# Reading a nanobody interface through its substitutions

The target was a polymerase beta nucleotidyltransferase domain-containing protein from Prevotellaceae.

Target sequence: MAEFGIEDEYMEELLDILRQLPEIEQAVVYGSRARGDYHRTSDIDLLLYGEKLTDEVVSTLRTKLYYSRIPYLFDLNIFDNLTNPTFINNVKRDGKVLYSR

Starting nanobody, numbered sequentially along the chain: QVQLVESGGGLVQSGDSLRLSCTASGRISRAFTMGWYRQAPGKRRELVADIFLNGVTNYADSVKGRFTISRDNTKDTVYLQMNSLKPEDTAVYYCNALALSDMTEYWGKGTQVTVSS

Folding the sequences together gives this model.
Amino acid sequence: MAEFGIEDEYMEELLDILRQLPEIEQAVVYGSRARGDYHRTSDIDLLLYGEKLTDEVVSTLRTKLYYSRIPYLFDLNIFDNLTNPTFINNVKRDGKVLYSR
Amino acid sequence: QVQLVESGGGLVQSGDSLRLSCTASGRISRAFTMGWYRQAPGKRRELVADIFLNGVTNYADSVKGRFTISRDNTKDTVYLQMNSLKPEDTAVYYCNALALSDMTEYWGKGTQVTVSS
Repeated sequence: MAEFGIEDEYMEELLDILRQLPEIEQAVVYGSRARGDYHRTSDIDLLLYGEKLTDEVVSTLRTKLYYSRIPYLFDLNIFDNLTNPTFINNVKRDGKVLYSR
Repeated sequence: QVQLVESGGGLVQSGDSLRLSCTASGRISRAFTMGWYRQAPGKRRELVADIFLNGVTNYADSVKGRFTISRDNTKDTVYLQMNSLKPEDTAVYYCNALALSDMTEYWGKGTQVTVSS
């Protein structure tokens, strides 16, 4: 079964990568993958939460995803860096939990 | 069971202040948003203010400058300081939270605020 349009093999690899970074406590999918109106080439939009999560940890995640077998591009945002109320409301409306530690 | 418990409502005179508080219990730890909606008789429920976990706030135009929302994340509590109250602010005020853990919206039972002229 393809959650968020992500094939099971790639989902398992994504989850394994996320588990390697303990500062990431939760990942929420938003955007077209959460709504179900994505195209095959749509980015995977992730909102990341963690009390100790930093830009450096996200940079490490980008590197791990770049060298992975996952064939999708990721748009990664940190929960604590959000400042735009419109964006926050969109995540409130559409967001779905992909991963919890 | 997740519950939101409001307090602080009451009857006041025009120009007075009130402070509402709302505490989340159960599984709403670290709510993505917490906030306040209100509903006057015969009207639709409307957003008053909400506050994001990192402190970003959003206010309805009708309350900007008079109301201040804040939250204490260690207690899972949201506050609404309501100053310069007007009869038009009369409504049932409902606490609302979007739980980060499951992205589910939760509502309190409401507290009455009545502002007499």

All structures and binding effects described here were predicted by computation, not measured.

## 1. R30L

The first mutant replaced Arg30 in the nanobody's CDR1, which formed salt bridges with the target's Glu25 and Glu51 and lay against Tyr49. The modelled interaction was essentially unchanged, so the starting design remained the incumbent, the design to beat. Leucine kept only the Tyr49 contact, suggesting that the salt bridges contributed little net benefit, as is common for charges exposed to water.

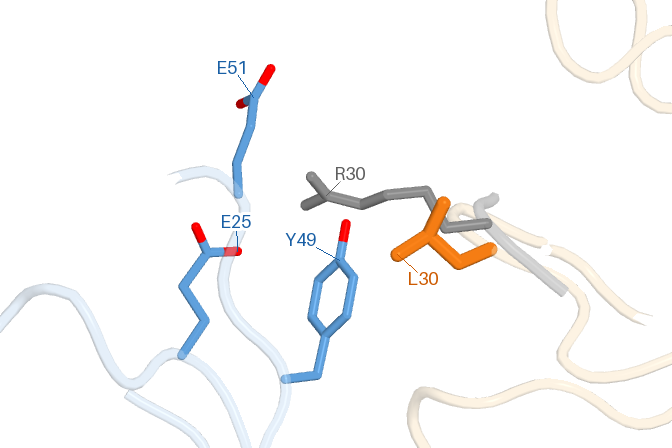
R30L beside the target's Glu25, Tyr49 and Glu51, with the old side chain gray, the new one orange and target residues blue. Only one of the repeated predictions is pictured each time, with dashes for its possible hydrogen bonds; some don't hold up in repeat predictions, and the text doesn't count them.

## 2. N96I

Asn96, in CDR3, only grazed the target's Lys92. With isoleucine there, the predicted effect was neutral, and the incumbent stayed. The new side chain was just as peripheral, which probably explains the tolerance, although the binder's Arg30 lost its contact with the target's Tyr49.

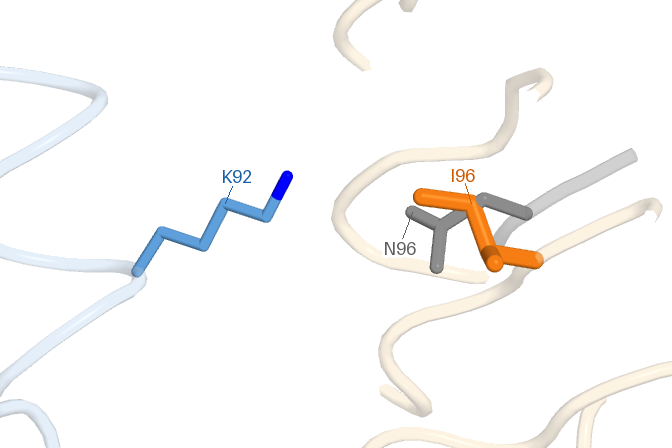
N96I near the target's Lys92.

## 3. F52Y and L53A

Both substitutions fell in CDR2, where Phe52 rested on the target's Phe79, Leu82 and Ile88, and Leu53 on Tyr49 and Phe79. The modelled interaction got weaker, and the pair was dropped. The mutant could not be placed reliably on the target. Trimming leucine to alanine may have removed useful hydrophobic surface, but the two effects could not be separated.

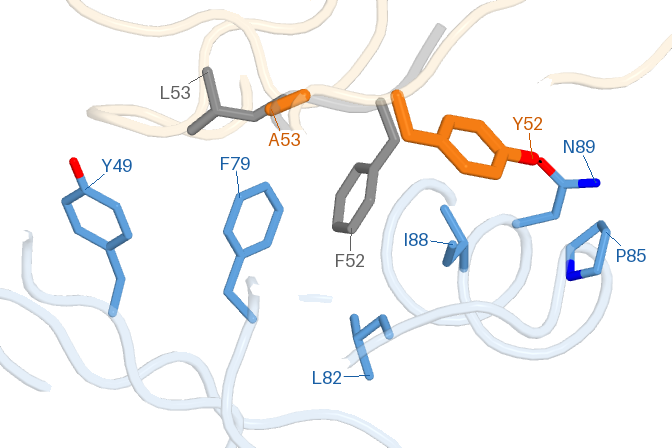
F52Y and L53A with the target's Tyr49, Phe79, Leu82, Pro85, Ile88 and Asn89.

## 4. F52D

Here aspartate alone replaced Phe52, the binder's ring against the target's Phe79, Leu82 and Ile88. The predicted effect was negative, and no dependable binding arrangement emerged. A short, charged side chain would cover little of this nonpolar patch and be costly to remove from water. The incumbent stood.

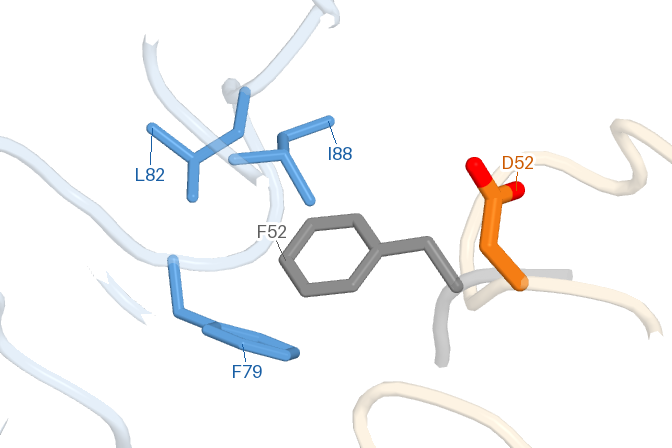
F52D facing the target's Phe79, Leu82 and Ile88.

## 5. F32N and N96F

Phe32 in CDR1 reached the target's Leu47, Phe79, Ile88, Val91 and Lys92, while Asn96 in CDR3 skimmed Lys92. Changing both weakened the modelled interaction and left the binding position uncertain, so neither substitution was kept. Losing the well-surrounded ring at 32 was a plausible cause, though added bulk at 96 may also have mattered.

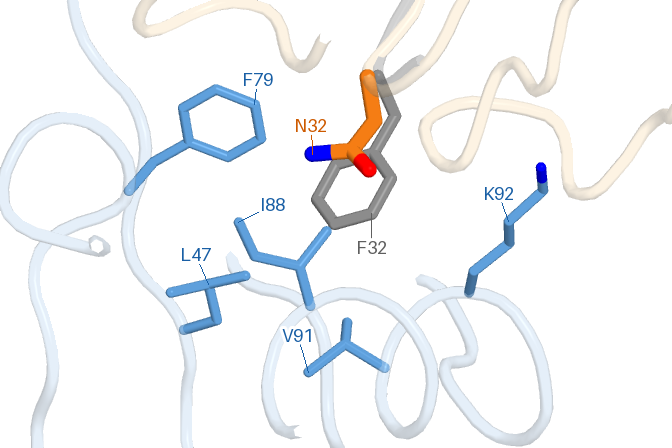
F32N, laid onto the earlier design's pose, among the target's Leu47, Phe79, Ile88, Val91 and Lys92.

## 6. R30K and F52Y

This mutant altered Arg30, which met the target's Glu25, Glu51 and Tyr49, and Phe52, which met Phe79, Leu82 and Ile88. The modelled interaction got stronger, and the mutant became the incumbent.

Lys30 kept the salt bridge to Glu51, and Tyr52 stayed against Ile88. The target's Lys92 exchanged its salt bridge with the binder's Asp50 for one with Glu105, and lost contact with Phe32. The binder's Val56 also left Ile88. Both substitutions preserved the old residue's character, but the contacts did not explain the gain, and neither could be credited alone.

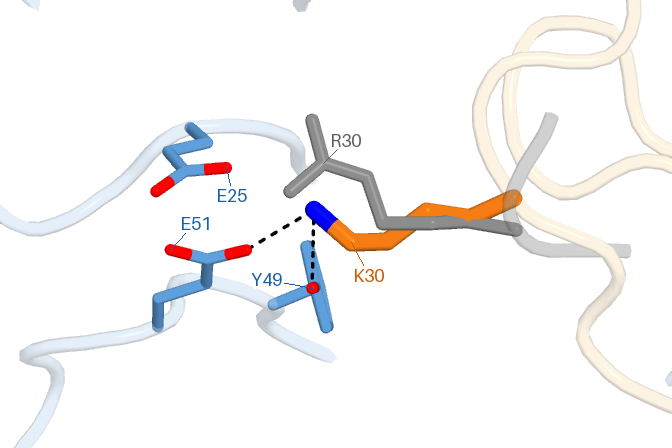
R30K beside the target's Glu25, Tyr49 and Glu51.

## 7. N96Q and L100S

In CDR3, Asn96 sat at the fringe of the target's Lys92, and Leu100 leaned on Tyr49 and Phe79. The predicted effect of replacing both was strongly negative, with no trustworthy model of the complex, and the incumbent held. Serine could hardly cover those aromatic rings as leucine had, though glutamine's share of the loss was unknown.

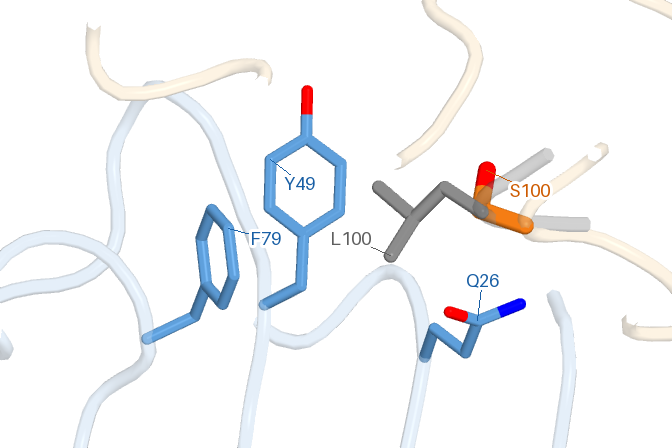
L100S with the target's Gln26, Tyr49 and Phe79.

## 8. F32Y and V56K

In the incumbent, Phe32 touched the target's Phe79, Leu82 and Ile88, and Val56 in CDR2 touched Thr83. The double mutant's modelled interaction was much weaker, its placement was unreliable, and it was discarded. A hydroxyl in the nonpolar surroundings of 32, or a long, charged side chain at 56, could each have been responsible.

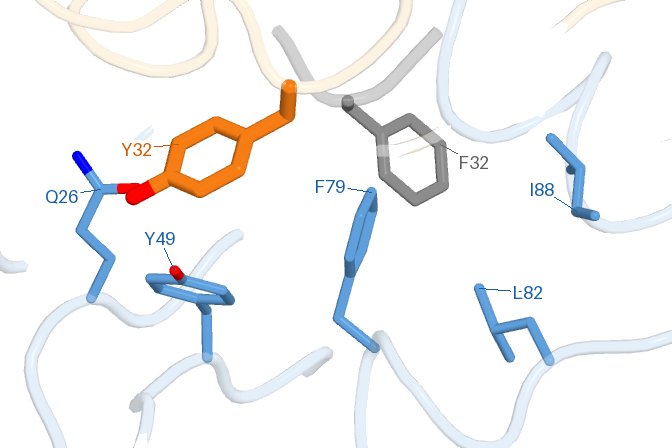
F32Y with the target's Gln26, Tyr49, Phe79, Leu82 and Ile88.

## 9. D102H

Asp102 in CDR3 made only glancing contact with the target's Val97. Histidine there had a large negative predicted effect and was not retained. No binding arrangement could be assigned with confidence. So slight an original contact did not explain the loss, though the larger ring may have disturbed the loop.

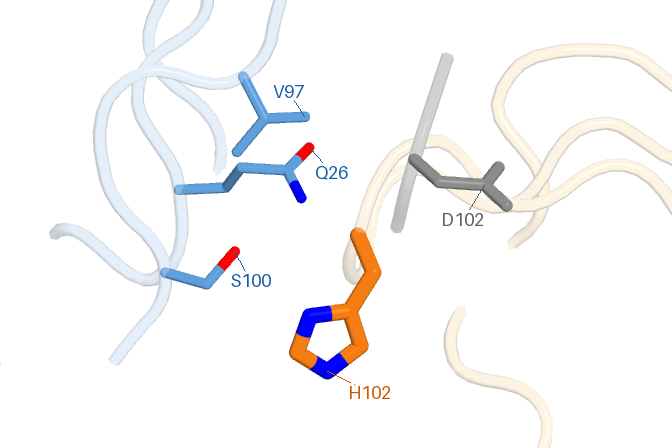
D102H near the target's Gln26, Val97 and Ser100.

## 10. L53W

Tryptophan replaced the binder's Leu53, which lay against the target's Tyr49. The modelled interaction became far weaker, without a reliable pose, so leucine stayed. Together with the earlier alanine-containing mutant, this suggested that the site suited a medium-sized hydrophobic side chain.

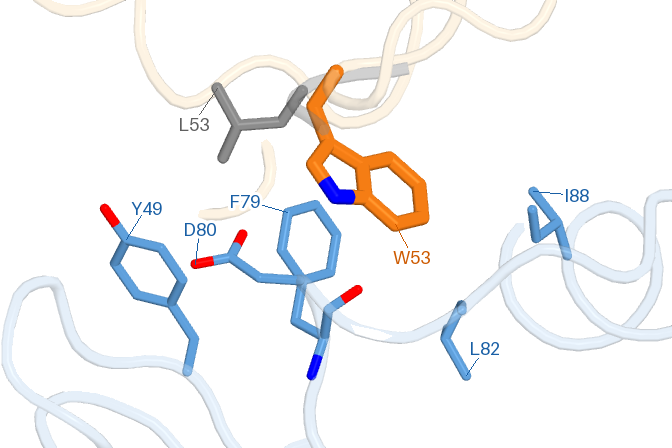
L53W with the target's Tyr49, Phe79, Asp80, Leu82 and Ile88.

## 11. Y52R and S101T

Tyr52 rested against the target's Ile88, while Ser101 in CDR3 brushed Gln26, Val97 and Ser100. The predicted effect was sharply negative, the complex was poorly defined, and the incumbent remained. As with aspartate earlier, a charge in place of the ring at 52 probably suited the nonpolar patch badly, although threonine at 101 was not tested alone.

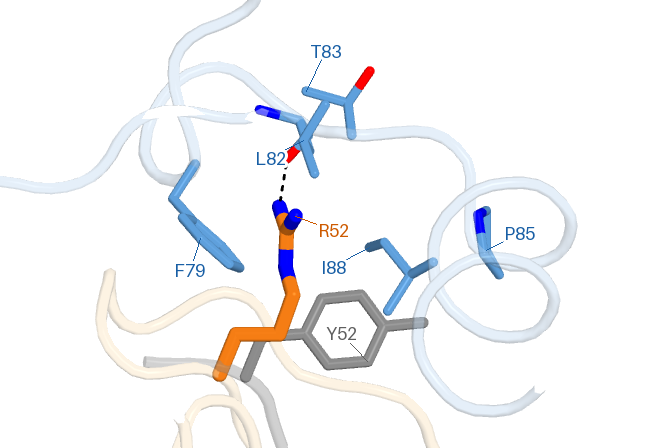
Y52R with the target's Phe79, Leu82, Thr83, Pro85 and Ile88.

## 12. T33S

Thr33 in CDR1 made only faint contact with the target's Ile88 and Lys92. Removing its methyl group made the modelled interaction much stronger, and this mutant took over as the incumbent.

Ser33 itself merely grazed Lys92, but the surroundings changed. That target lysine regained its contact with the binder's Phe32 and its salt bridge with Asp50, gained a hydrogen bond from framework Tyr37, and gave up Glu105. The smaller residue probably let the lysine settle among better partners.

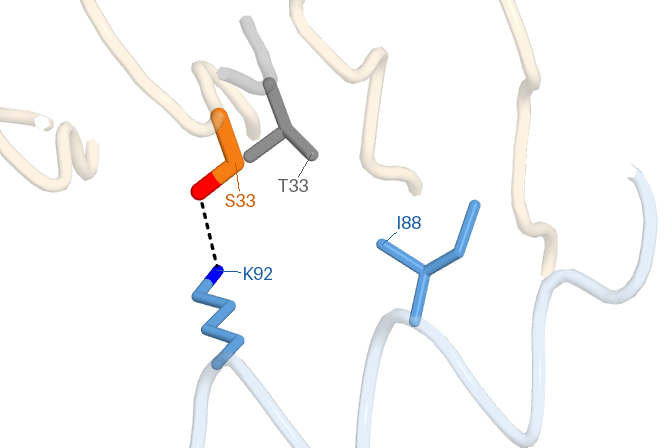
T33S near the target's Ile88 and Lys92.

## 13. N54E

Asn54 in CDR2 hydrogen-bonded to the target's backbone at Phe79 and Leu82 and nestled against Phe79 and Asp80. With glutamate, the modelled interaction weakened greatly, so asparagine was kept.

Glu54 made only marginal contacts and neither hydrogen bond. The binder's Leu100 gained contact with Phe79, but Tyr37 lost its bond to Lys92 and Tyr52 left Pro85. Glutamate is longer, cannot donate hydrogen bonds when charged, and may have been repelled by Asp80.

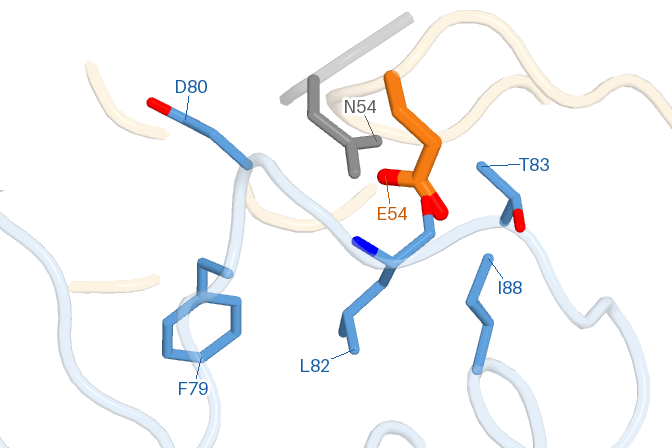
N54E with the target's Phe79, Asp80, Leu82, Thr83 and Ile88.

## 14. D102T

The binder's Asp102, at the edge of the target's Val97, was changed to threonine. The predicted effect was positive, making this the new incumbent. Thr102 touched Val97 just as lightly, and the binder's Asn54 lost its packing against Phe79, so the contacts offered no explanation. Given the histidine result, a residue both compact and uncharged may have suited the loop.

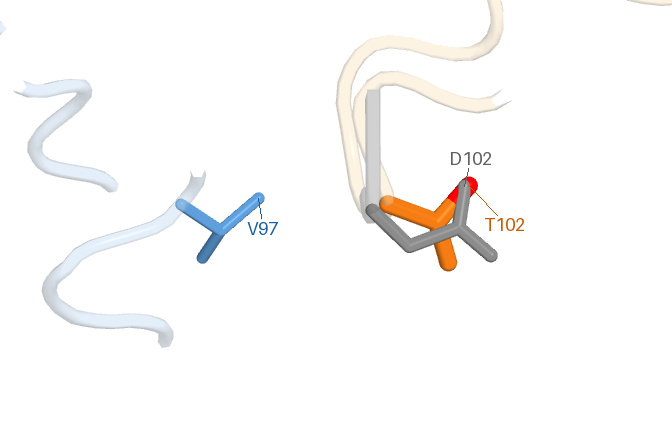
D102T near the target's Val97.

## 15. K30Q and N58V

Lys30 lay along the target's Tyr49 and formed a salt bridge with Glu51, while Asn58 in CDR2 rested on Pro85. The modelled interaction got weaker, and the incumbent was unchanged.

Gln30 stayed against Tyr49 and hydrogen-bonded to it but lacked the salt bridge, and Val58 scarcely reached Pro85. The binder's Asn54 regained Phe79, while Tyr37, Tyr52 and Val56 lost contacts with Lys92, Pro85 and Thr83, respectively. Since leucine had been tolerated at 30, this wider loosening seemed a likelier cause than the lost charge alone.

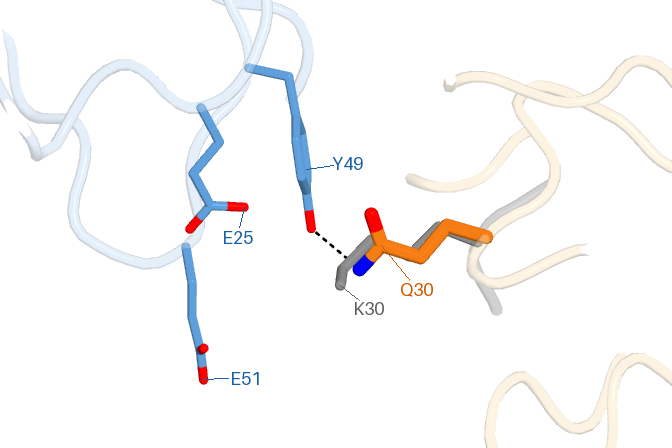
K30Q beside the target's Glu25, Tyr49 and Glu51.

## 16. V56Y

The binder's Val56 fitted against the target's Thr83, Pro85 and Ile88. Tyrosine there had a strongly negative predicted effect and was not carried forward. It kept Pro85 and Ile88 but lost Thr83. The binder's Tyr52 gained a hydrogen bond to Asn89, yet both it and Asn58 lost contact with Pro85. The large ring probably displaced its neighbors.

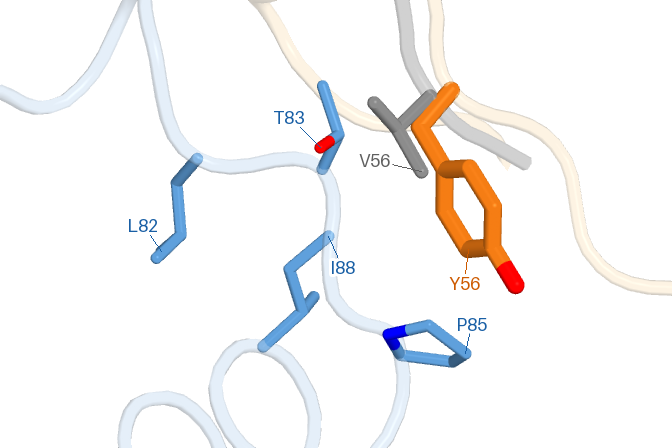
V56Y with the target's Leu82, Thr83, Pro85 and Ile88.

## 17. F32P

Proline replaced the binder's Phe32, which was surrounded by the target's Leu47, Phe79, Ile88, Val91 and Lys92. The modelled interaction was far weaker, no credible placement emerged, and the incumbent stayed. Proline would fill much less of this hydrophobic site and could also distort the CDR1 backbone.

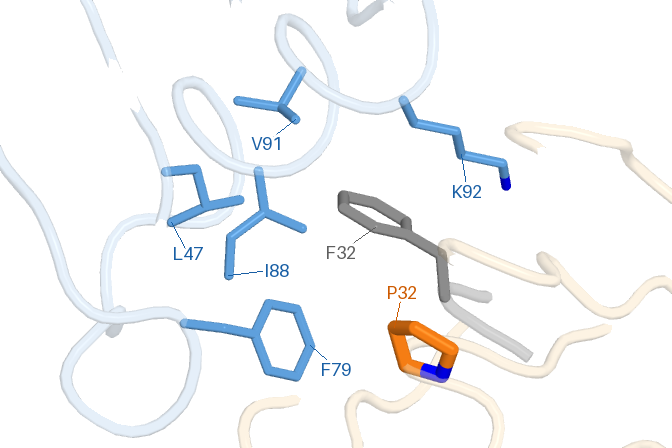
F32P among the target's Leu47, Phe79, Ile88, Val91 and Lys92.

## 18. S33W and N58F

Ser33 lightly touched the target's Lys92, and Asn58 lay against Pro85. Making both aromatic greatly weakened the modelled interaction, so the pair was set aside.

Phe58 retained Pro85, and the binder's Asn54 gained a hydrogen bond to the backbone of Asp80. Trp33 reached Phe79, Ile88, Val91 and Lys92, but the binder's Phe32 lost the last three of these. Tryptophan apparently competed with its neighbor for the same surface, although Phe58 may have contributed to the loss.

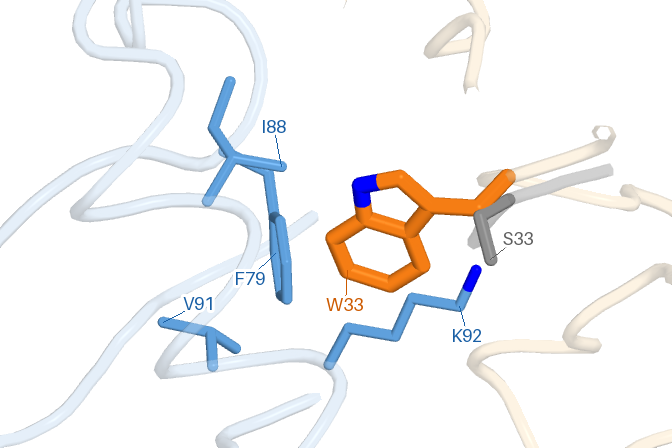
S33W with the target's Phe79, Ile88, Val91 and Lys92.

## 19. K30I and N58W

This mutant replaced Lys30, the partner of the target's Tyr49 and Glu51, and Asn58, the partner of Pro85. The predicted effect was negative, and the incumbent remained. Ile30 kept Tyr49 without the salt bridge, Trp58 kept Pro85, and the binder's Asn54 regained Phe79. Extra bulk at 58 brought no new partner, but the contacts did not show which substitution was responsible.

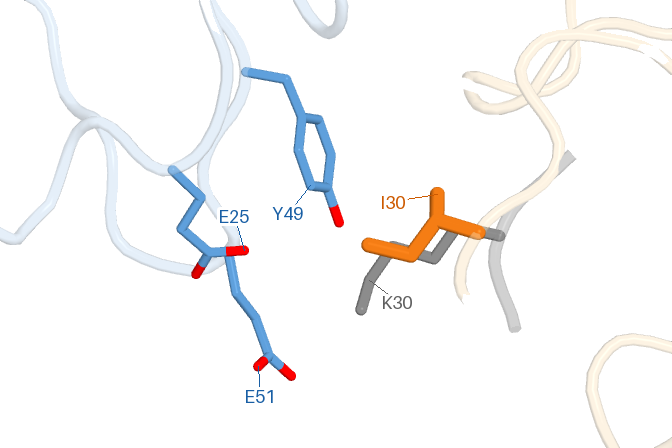
K30I beside the target's Glu25, Tyr49 and Glu51.

## The resulting design

The best design overall was mutant 14, carrying R30K, T33S, F52Y and D102T. Its modelled interaction was much stronger than the starting nanobody's, and its interface was predicted with confidence.

Final sequence: QVQLVESGGGLVQSGDSLRLSCTASGRISKAFSMGWYRQAPGKRRELVADIYLNGVTNYADSVKGRFTISRDNTKDTVYLQMNSLKPEDTAVYYCNALALSTMTEYWGKGTQVTVSS

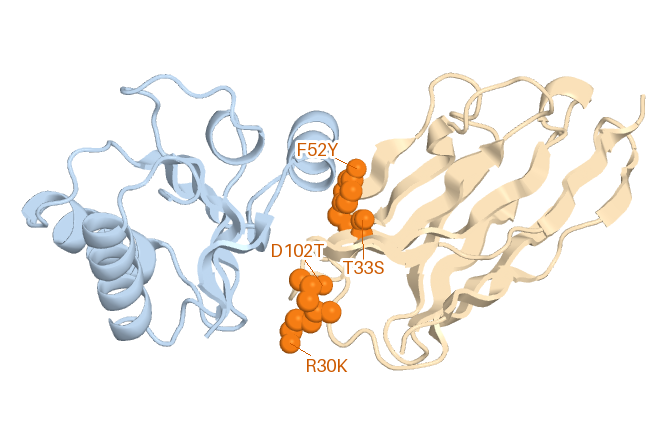
The whole final complex, with the target pale blue, the binder pale orange and side chains that differ from the start as orange spheres.

## What the target wants from a binder

The predictions favored close-fitting hydrophobic cover of the target's surface around Phe79 and Ile88. Binder position 32 was best served by phenylalanine and 52 by an aromatic ring, with compact valine at 56 against Thr83, Pro85 and Ile88. Leucines at 53 and 100 covered the target's Tyr49. The binder's Met103 lay against Val28, Gly95, Lys96 and Val97, but was never varied.

The favored polar contacts centered on two places. The binder's Asn54 hydrogen-bonded to the target's backbone at Phe79 and Leu82. The target's Lys92 met the binder's Asp50, Tyr37 and Asn96, with Phe32 and Leu98 alongside, an arrangement that a small serine at 33 appeared to assist. Elsewhere on the binder, threonine was preferred at 102, and asparagine at 58 was never bettered. Lysine at 30 paired with the target's Glu51, though a charge there did not appear essential.

The predictions argued against replacing Phe32, placing a charge at 52 or 54, and putting large rings at 53, 56 or 102. Less certainly, because the substitutions came in pairs, they also disfavored bulk at 33 or 58 and shrinking the leucines at 53 or 100.